Designing a small protein binder for topoisomerase II

The target is topoisomerase II from Gammaproteobacteria, possibly just one domain of it: MPSLDIMLDLSLETCRYHYEGAMQTVIATSVDGRRVSFPAVALRRIVTPDGARGVFRLTFSEEGKFVSMVAVRRWEAT

The starting binder has 69 residues: SSYKDKSPEEKKRIDKLVKKLVKEARKLIKEKGMTQMEVMRYLYIRLGDPEKDALIVFFKRHKRLDEDQ

The predicted pose of the binder on its target:
């Protein structure tokens, strides 16, 4: 399955703004410079009290459908 | 984070690399007009996996290089 890495630096409040209904899709830039989107509910699965900060791997089906989002490297300390 | 768990020798190497990354980041911001996140993406691609720990330390210490102090 195709994947790409994105960098996020989002506060908890910003993450909640997205997945609590304000916007259904998040736009991000991959580490290699490509514009990508993913469903806002994916943030809920990876958010911590410090937000979503670090490098995250997005996985898509061959048809381009979102499959998963996982943390690769987090850089926020508690 | 993994920095606090590293040996004194590894910490010294990481700190030295962080100083180099700060200098490069300031150049990119000043000369190319890059934002902090653009610099992070650029450096992430150029560094090998062992050096990425230094990038994490760099970001934690210097979150706002693209703003005046």
């Amino acid at each position: 399955m195709p994947s790409l890495d994105i960098m996020l630096d989002l506060s908890l409040e910003t993450c909640r703004y997205h997945y609590e209904g304000a916007m259904q899709t998040v736009i991000a830039t991959s580490v290699d410079g490509r514009r990508v989107s993913f469903p806002a509910v994916a943030l809920r699965r990876i958010v911590t009290p410090d937000g979503a900060r670090g490098v995250f791997r997005l996985t898509f089906s061959e048809e381009g459908k979102f499959v998963s989002m996982v943390a690769v490297r987090r850089w926020e300390a508690t | 984070s993994s920095y606090k768990d590293k040996s004194p020798e590894e910490k010294k190497r990481i700190d030295k690399l962080v100083k180099k990354l700060v200098k490069e980041a300031r150049k990119l911001i000043k000369e190319k007009g890059m934002t902090q996140m653009e610099v992070m993406r650029y450096l992430y691609i150029r560094l090998g996996d062992p050096e990425k720990d230094a990038l994490i330390v760099f970001f934690k210490r210097h979150k706002r290089l693209d703003e005046d102090q």

The site is a patch of target strands and adjoining loops. There the target's hydrophobic M7, V31, V55 and W75 lie among its charged D9, D32, R53 and R73. Nothing here is measured: the structures and the effects on binding all come from computational prediction.

The binder's helix 2 sets M37, M40, R41, Y44 and I45 against the region around target M7 and V31. Its helix 3 brings K52, D53, I56, F59 and K60 to the region around target R73 and W75. Each design is made from, and compared with, the best one so far, called the baseline. Substitutions are always in the binder.

Does the design with M37F and I45K gain or lose predicted affinity relative to the starting baseline? It loses affinity. In helix 2, M37 rests on target M7, and I45 on target V31 and D32. The new design cannot be placed reliably, so its contacts are unknown. A rigid ring or an added charge may suit this largely nonpolar patch poorly.

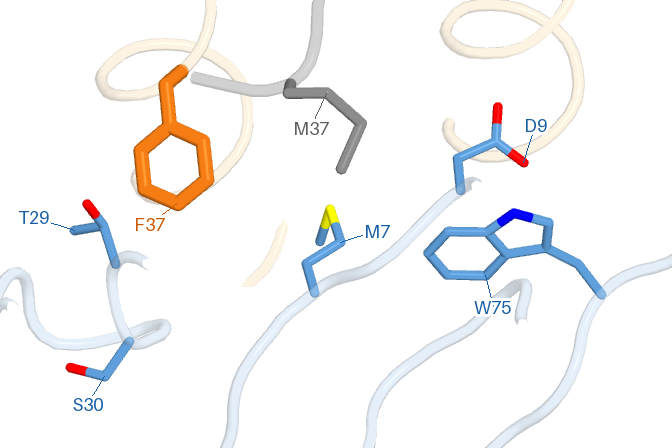
M37F near target M7, D9 and W75, with the old side chain in gray, the new one in orange and target residues in blue. Dashes in these pictures mark polar contacts in a single prediction; only those that persist from model to model count as bonds in the text.

How do M37F, D49G, I56P and D66N affect the computed favorability of binding? It goes down. In the baseline, M37 meets target M7, D49 grazes target R73, I56 lies against target R73 and W75, and loop residue D66 has no steady partner. No dependable complex emerges. Glycine and proline both tend to destabilize helices, so helix 3 may suffer.

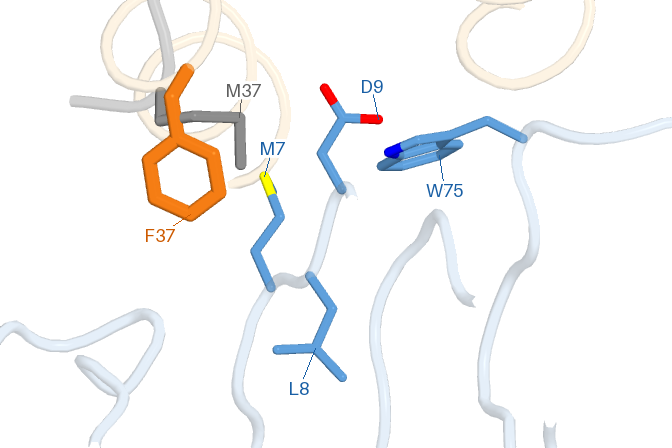
M37F beside target M7, L8, D9 and W75.

Do M37F, R41Y and K60M weaken the predicted interaction? Yes, greatly. Besides changing the contact with target M7, they replace R41, which lies across target M7, T29 and V31, and K60, which meets target W75 and A77. The binder's position becomes uncertain. M37F is common to the losses so far, but is never tested alone.

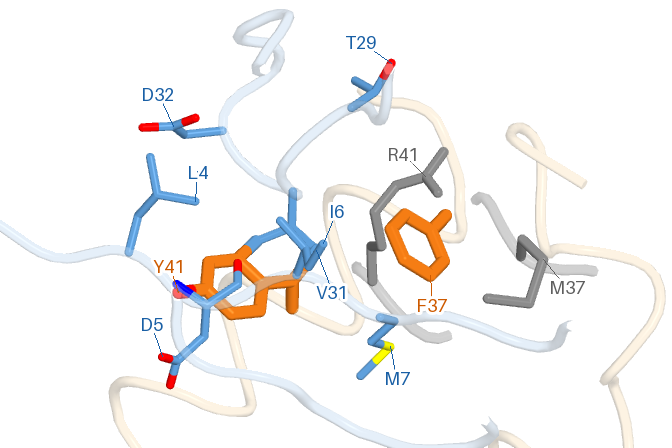
R41Y and M37F with target D5, M7, T29 and V31.

Is the design with R41H, Y44S and I56M expected to bind more tightly than the baseline? No, less tightly. Y44 covers target M7, V31 and V55, between the contacts of R41 and I56. Serine is probably too small to cover that surface, although no trustworthy structure is available to show it, and the other substitutions may contribute.

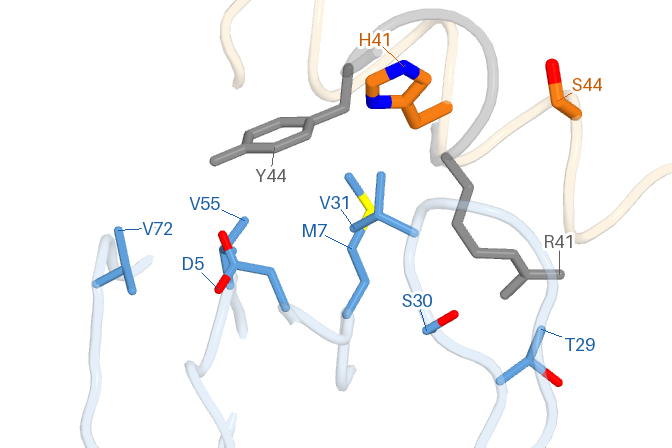
R41H and Y44S with target M7, T29, V31 and V55.

With I45L and F59Y, is predicted affinity gained or lost? It is gained. L45 keeps isoleucine's contact with target V31, though not with target D32, and I56 slips off target R73. Y59 still packs against target D9 and W75, and adds a hydrogen bond to that aspartate. A hydroxyl facing a carboxylate is a plausible source of the gain, but leucine may help too. Both substitutions enter the baseline.

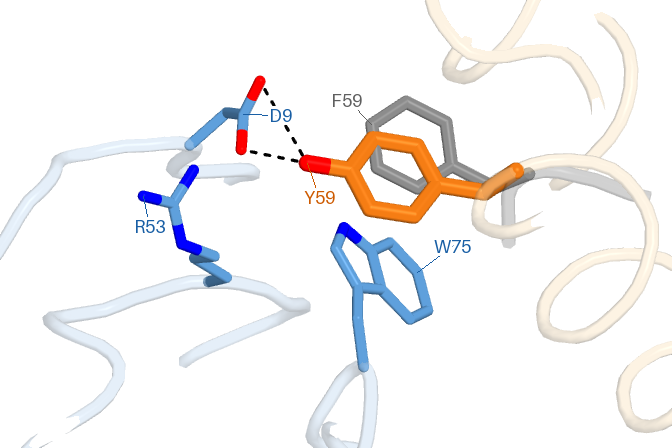
F59Y among target D9, R53 and W75.

What do D49E, K60A and E67K do to the modelled favorability of binding? They leave it about the same. E49 keeps the baseline's backbone hydrogen bond to target R73 and adds a salt bridge to it. A60 gives up lysine's packing on target E76 and its hydrogen bond to the backbone of target T78. Loop position 67 has no steady contact either way. Gain and loss may cancel, and the baseline stays.

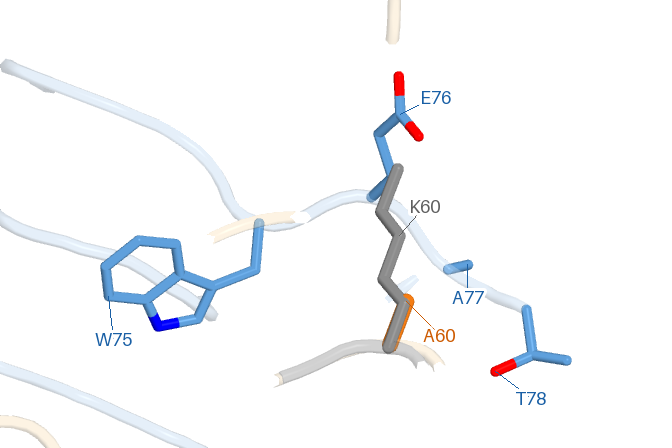
K60A beside target W75, E76, A77 and T78.

Do L45K, D49G and K52V weaken the computed interaction? Yes, they do. K45 only brushes target V31, where leucine sits snugly, and G49 loses the backbone hydrogen bond to target R73. V52 still touches that arginine, while M37 loses a contact with target D9. The losses are spread over both helices, so the cost may be shared.

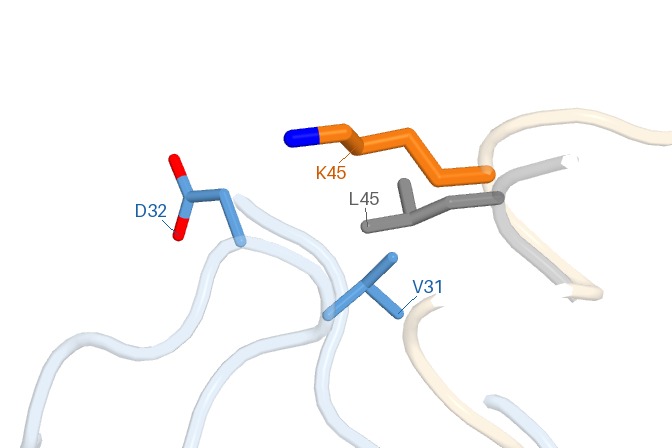
L45K next to target V31 and D32.

Is the design with K52V and Y59F predicted to hold the target more tightly? No, less tightly. K52 lies along target R73, and Y59 donates a hydrogen bond to target D9. The new arrangement is too uncertain to read, but phenylalanine cannot make that bond, and valine is shorter than lysine and less at home in a helix.

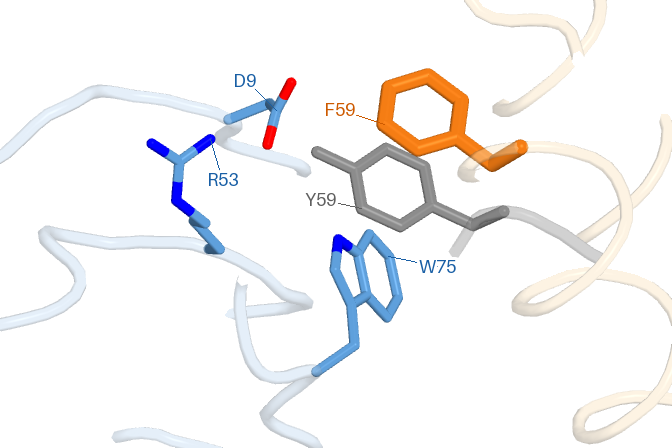
Y59F with target D9, R53 and W75.

Does the design with S1N, L45E, I56P and Y59F gain or lose modelled affinity? It loses affinity. Position 1 stays free, E45 still meets target V31, and P56 still meets target W75. F59 keeps the ring's packing without the hydrogen bond to target D9. D49 also loses its backbone hydrogen bond to target R73, perhaps because proline distorts helix 3.

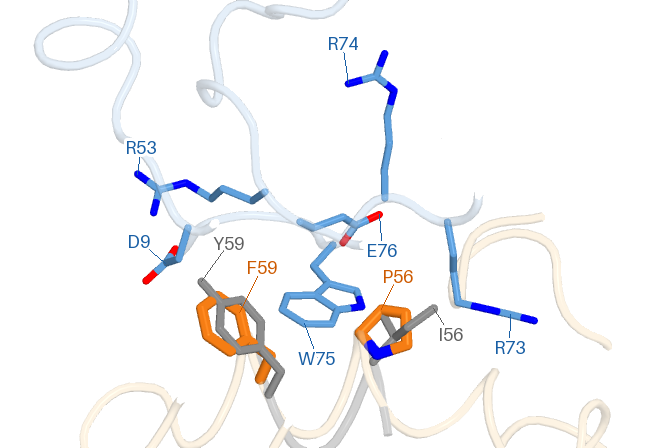
Y59F and I56P near target D9, R73 and W75.

How does the predicted favorability of binding respond to K4T and K52Y? It falls. Loop position 4 has no lasting contact before or after. Y52 packs against target R73 as lysine does, but that arginine loses its backbone hydrogen bond with binder D49 and its salt bridge with binder D53. M37 also leaves target D9. The bulky ring may disturb the polar network around the arginine.

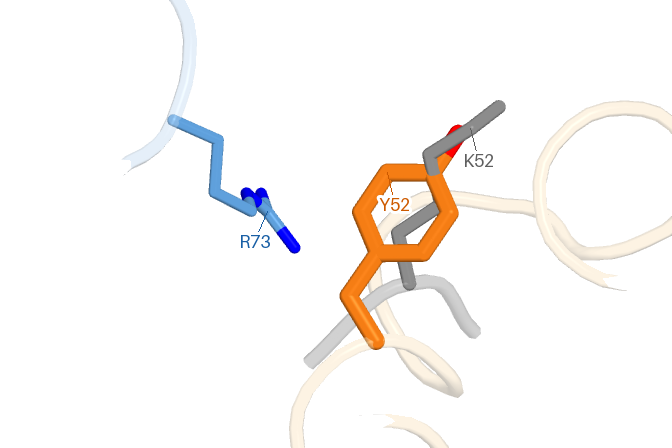
K52Y beside target R73.

Do S2P, P50K, I56M and F58M weaken the modelled interaction? No, it tightens. Where I56 touches only target W75, the longer, flexible M56 reaches target V55 and R73 as well. Y44 also gains target R73, though M37 loses target D9. P2 just grazes target R74, and positions 50 and 58 make no steady contact. Methionine's reach is the most visible explanation, without being isolated. All four substitutions are carried forward.

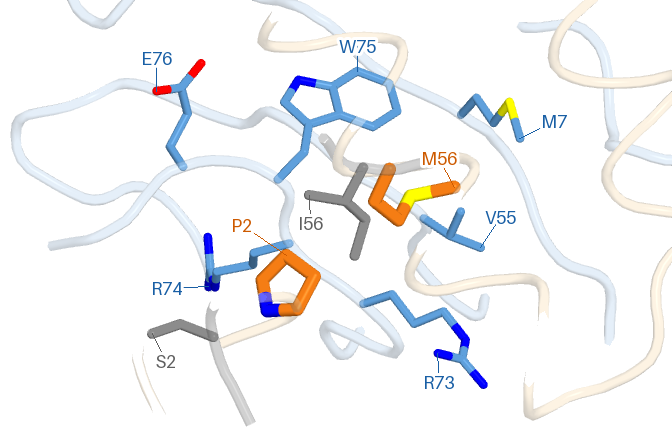
I56M and S2P with target V55, R73, R74 and W75.

Is the design with Y59I and K60V expected to bind more tightly than this baseline? No, about as tightly. I59 keeps target W75 but loses target D9, hydrogen bond included, and M40 comes off target W75. V60 settles against target W75 and E76, which lysine hardly reaches here. The bond to target D9 thus seems dispensable, perhaps because new packing compensates. Neither substitution is kept.

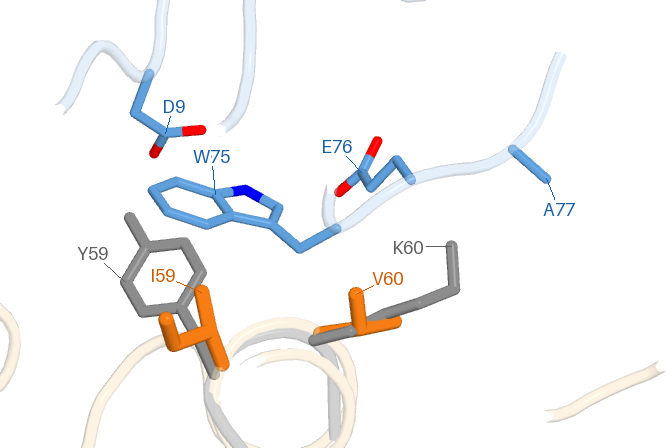
K60V and Y59I with target D9, W75, E76 and A77.

With Y44D, L45H, D49H and K60H, is computed affinity gained or lost? A great deal is lost. In the baseline, Y44 and L45 cover the patch around target V31, D49 bonds to target R73, and K60 skims the target's end loop. The design finds no convincing placement. Putting a short, charged aspartate over hydrophobic residues is a likely contributor.

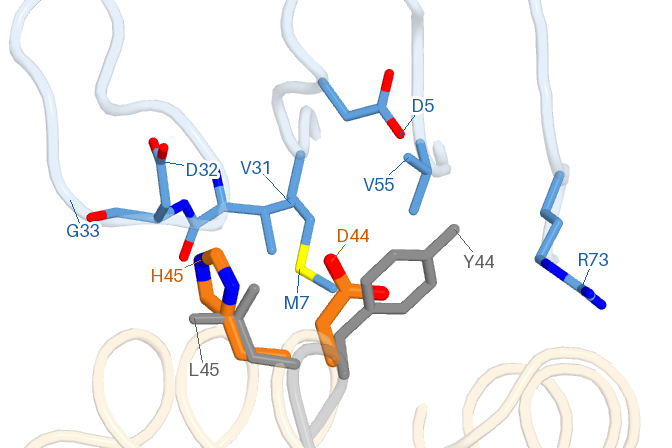
Y44D and L45H, laid onto the baseline's pose, with target M7, V31, D32 and V55.

How is the predicted favorability of binding affected by L45I and K52G? It drops sharply. I45 retains target V31 but not target D32. G52 scarcely reaches target R73, and Y44 loses that residue too, although D49 gains a salt bridge to it. Glycine removes packing beside the arginine and may loosen helix 3, but its share of the loss cannot be separated from isoleucine's.

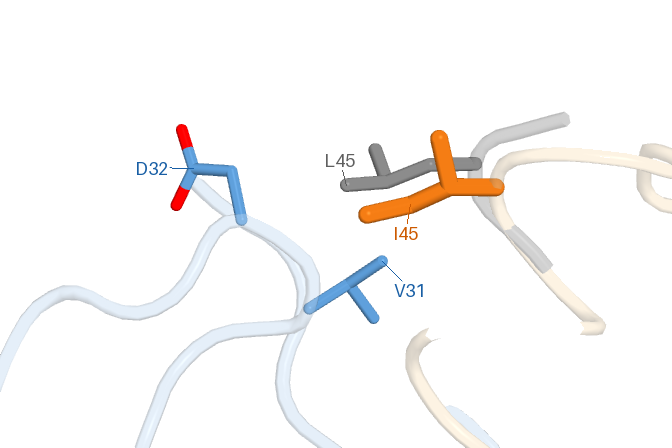
L45I next to target V31 and D32.

Do P2Q and M56F weaken the predicted interaction? Yes, they weaken it. Q2 loses proline's faint touch on target R74. F56 keeps target R73 and W75 but misses target V55, while M40 loses target W75 and Y44 loses target R73. A stiff ring may fit this space less well than a flexible chain.

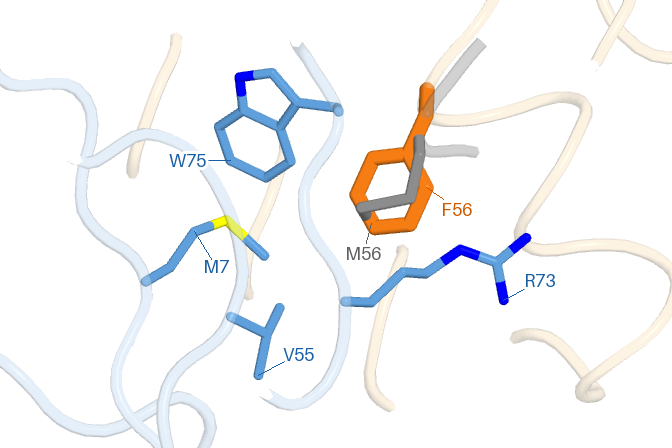
M56F among target M7, V55, R73 and W75.

Is the design with Y44F, K52E and Y59V computed to bind more tightly? No, far less tightly. It removes the hydroxyl from the ring over target M7, V31 and V55, reverses a charge beside target R73, and removes the ring at target D9 and W75. Without a reliable structure, the contacts cannot say which matters most.

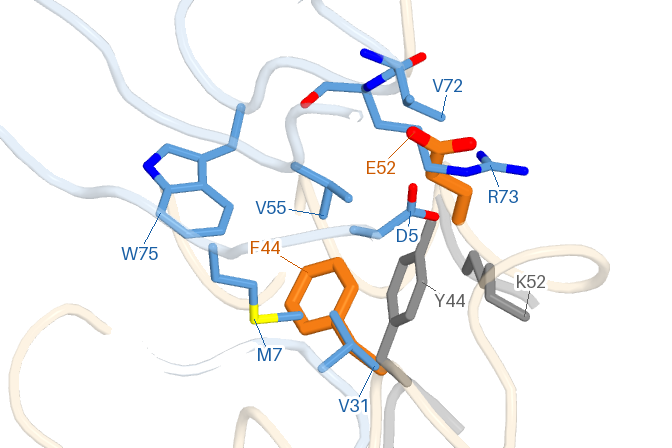
Y44F and K52E, laid onto the baseline's pose, with target M7, V31, V55 and R73.

Does the design with R41Y, Y44F, L45R and M56L gain or lose predicted affinity? It loses heavily. R41, Y44 and L45 surround target V31, and M56 spans target V55, R73 and W75. The substitutions reshape much of this central packing at once, and the resulting complex is too doubtful to single out a cause.

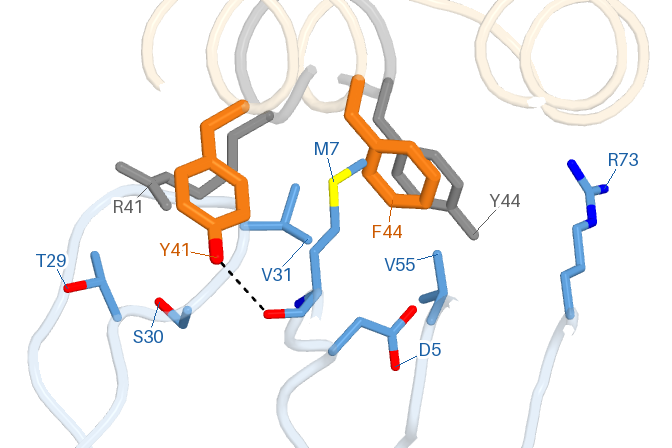
Y44F and R41Y with target M7, T29, V31 and V55.

What happens to the modelled favorability of binding with Y44D, L45M and Y59H? It falls steeply. These replace residues lying on target M7 and V55, on target V31, and on target D9 and W75, respectively, and no clear binding position remains. Aspartate at 44 again accompanies a large loss, which suggests a need for broad nonpolar cover there.

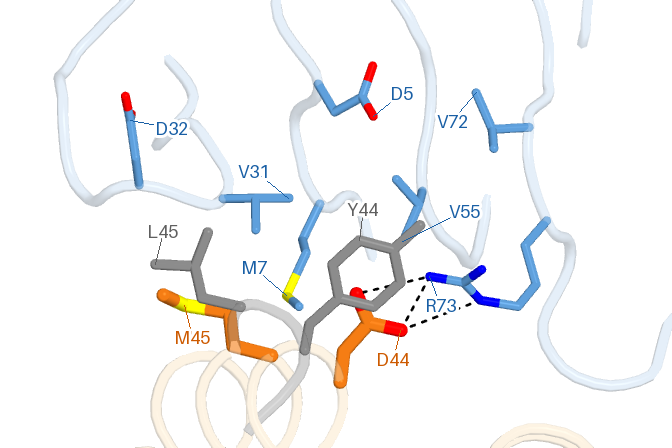
Y44D and L45M with target M7, V31, D32 and V55.

Do Q36L, Y44W and E67K weaken the computed interaction? No, it tightens. W44 keeps tyrosine's contacts with target M7, V31, V55 and R73, and extends to target V72. Positions 36 and 67 have no steady contact, so the larger ring is the likeliest cause, though unproven. The binder's first loop also engages target E76, through packing by P2 and backbone hydrogen bonds from Y3 and K4. All three substitutions are kept.

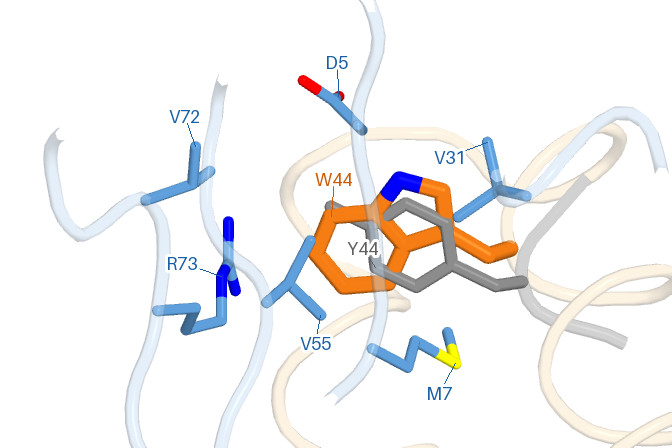
Y44W among target M7, V31, V55, V72 and R73.

This last design is the best overall, with a confidently modelled interface and far better predicted binding than the start. It carries S2P, Q36L, Y44W, L45 in place of I45, P50K, I56M, F58M, F59Y and E67K.

Its sequence is: SPYKDKSPEEKKRIDKLVKKLVKEARKLIKEKGMTLMEVMRYLWLRLGDKEKDALMVMYKRHKRLDKDQ

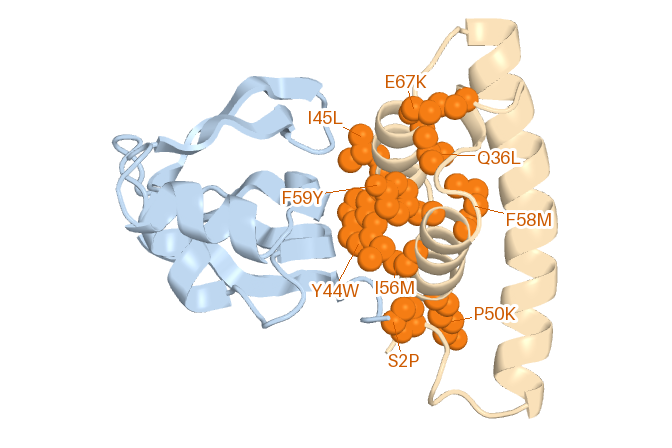
The final complex, with the target in pale blue, the binder in pale orange and side chains that differ from the start as orange spheres.

On helix 2, the predictions favor broad hydrophobic cover for target M7, V31 and V55. That means a large aromatic residue at 44, with tryptophan faring best, and leucine at 45, supported by M37, M40 and the long side chain of R41.

On helix 3, they favor a flexible methionine at 56, reaching target V55 and W75. They also favor surrounding target R73 with acidic residues at 49 and 53 and lysine at 52. Tyrosine at 59 suits target D9 and W75, although isoleucine there does about as well when paired with valine at 60, a fairly tolerant position.

The predictions disfavor small or acidic residues at 44, charges at 45, phenylalanine at 37 or 56, replacement of K52, and glycine or proline at the contact positions of helix 3. Because every design combines substitutions, each of these preferences is an inference.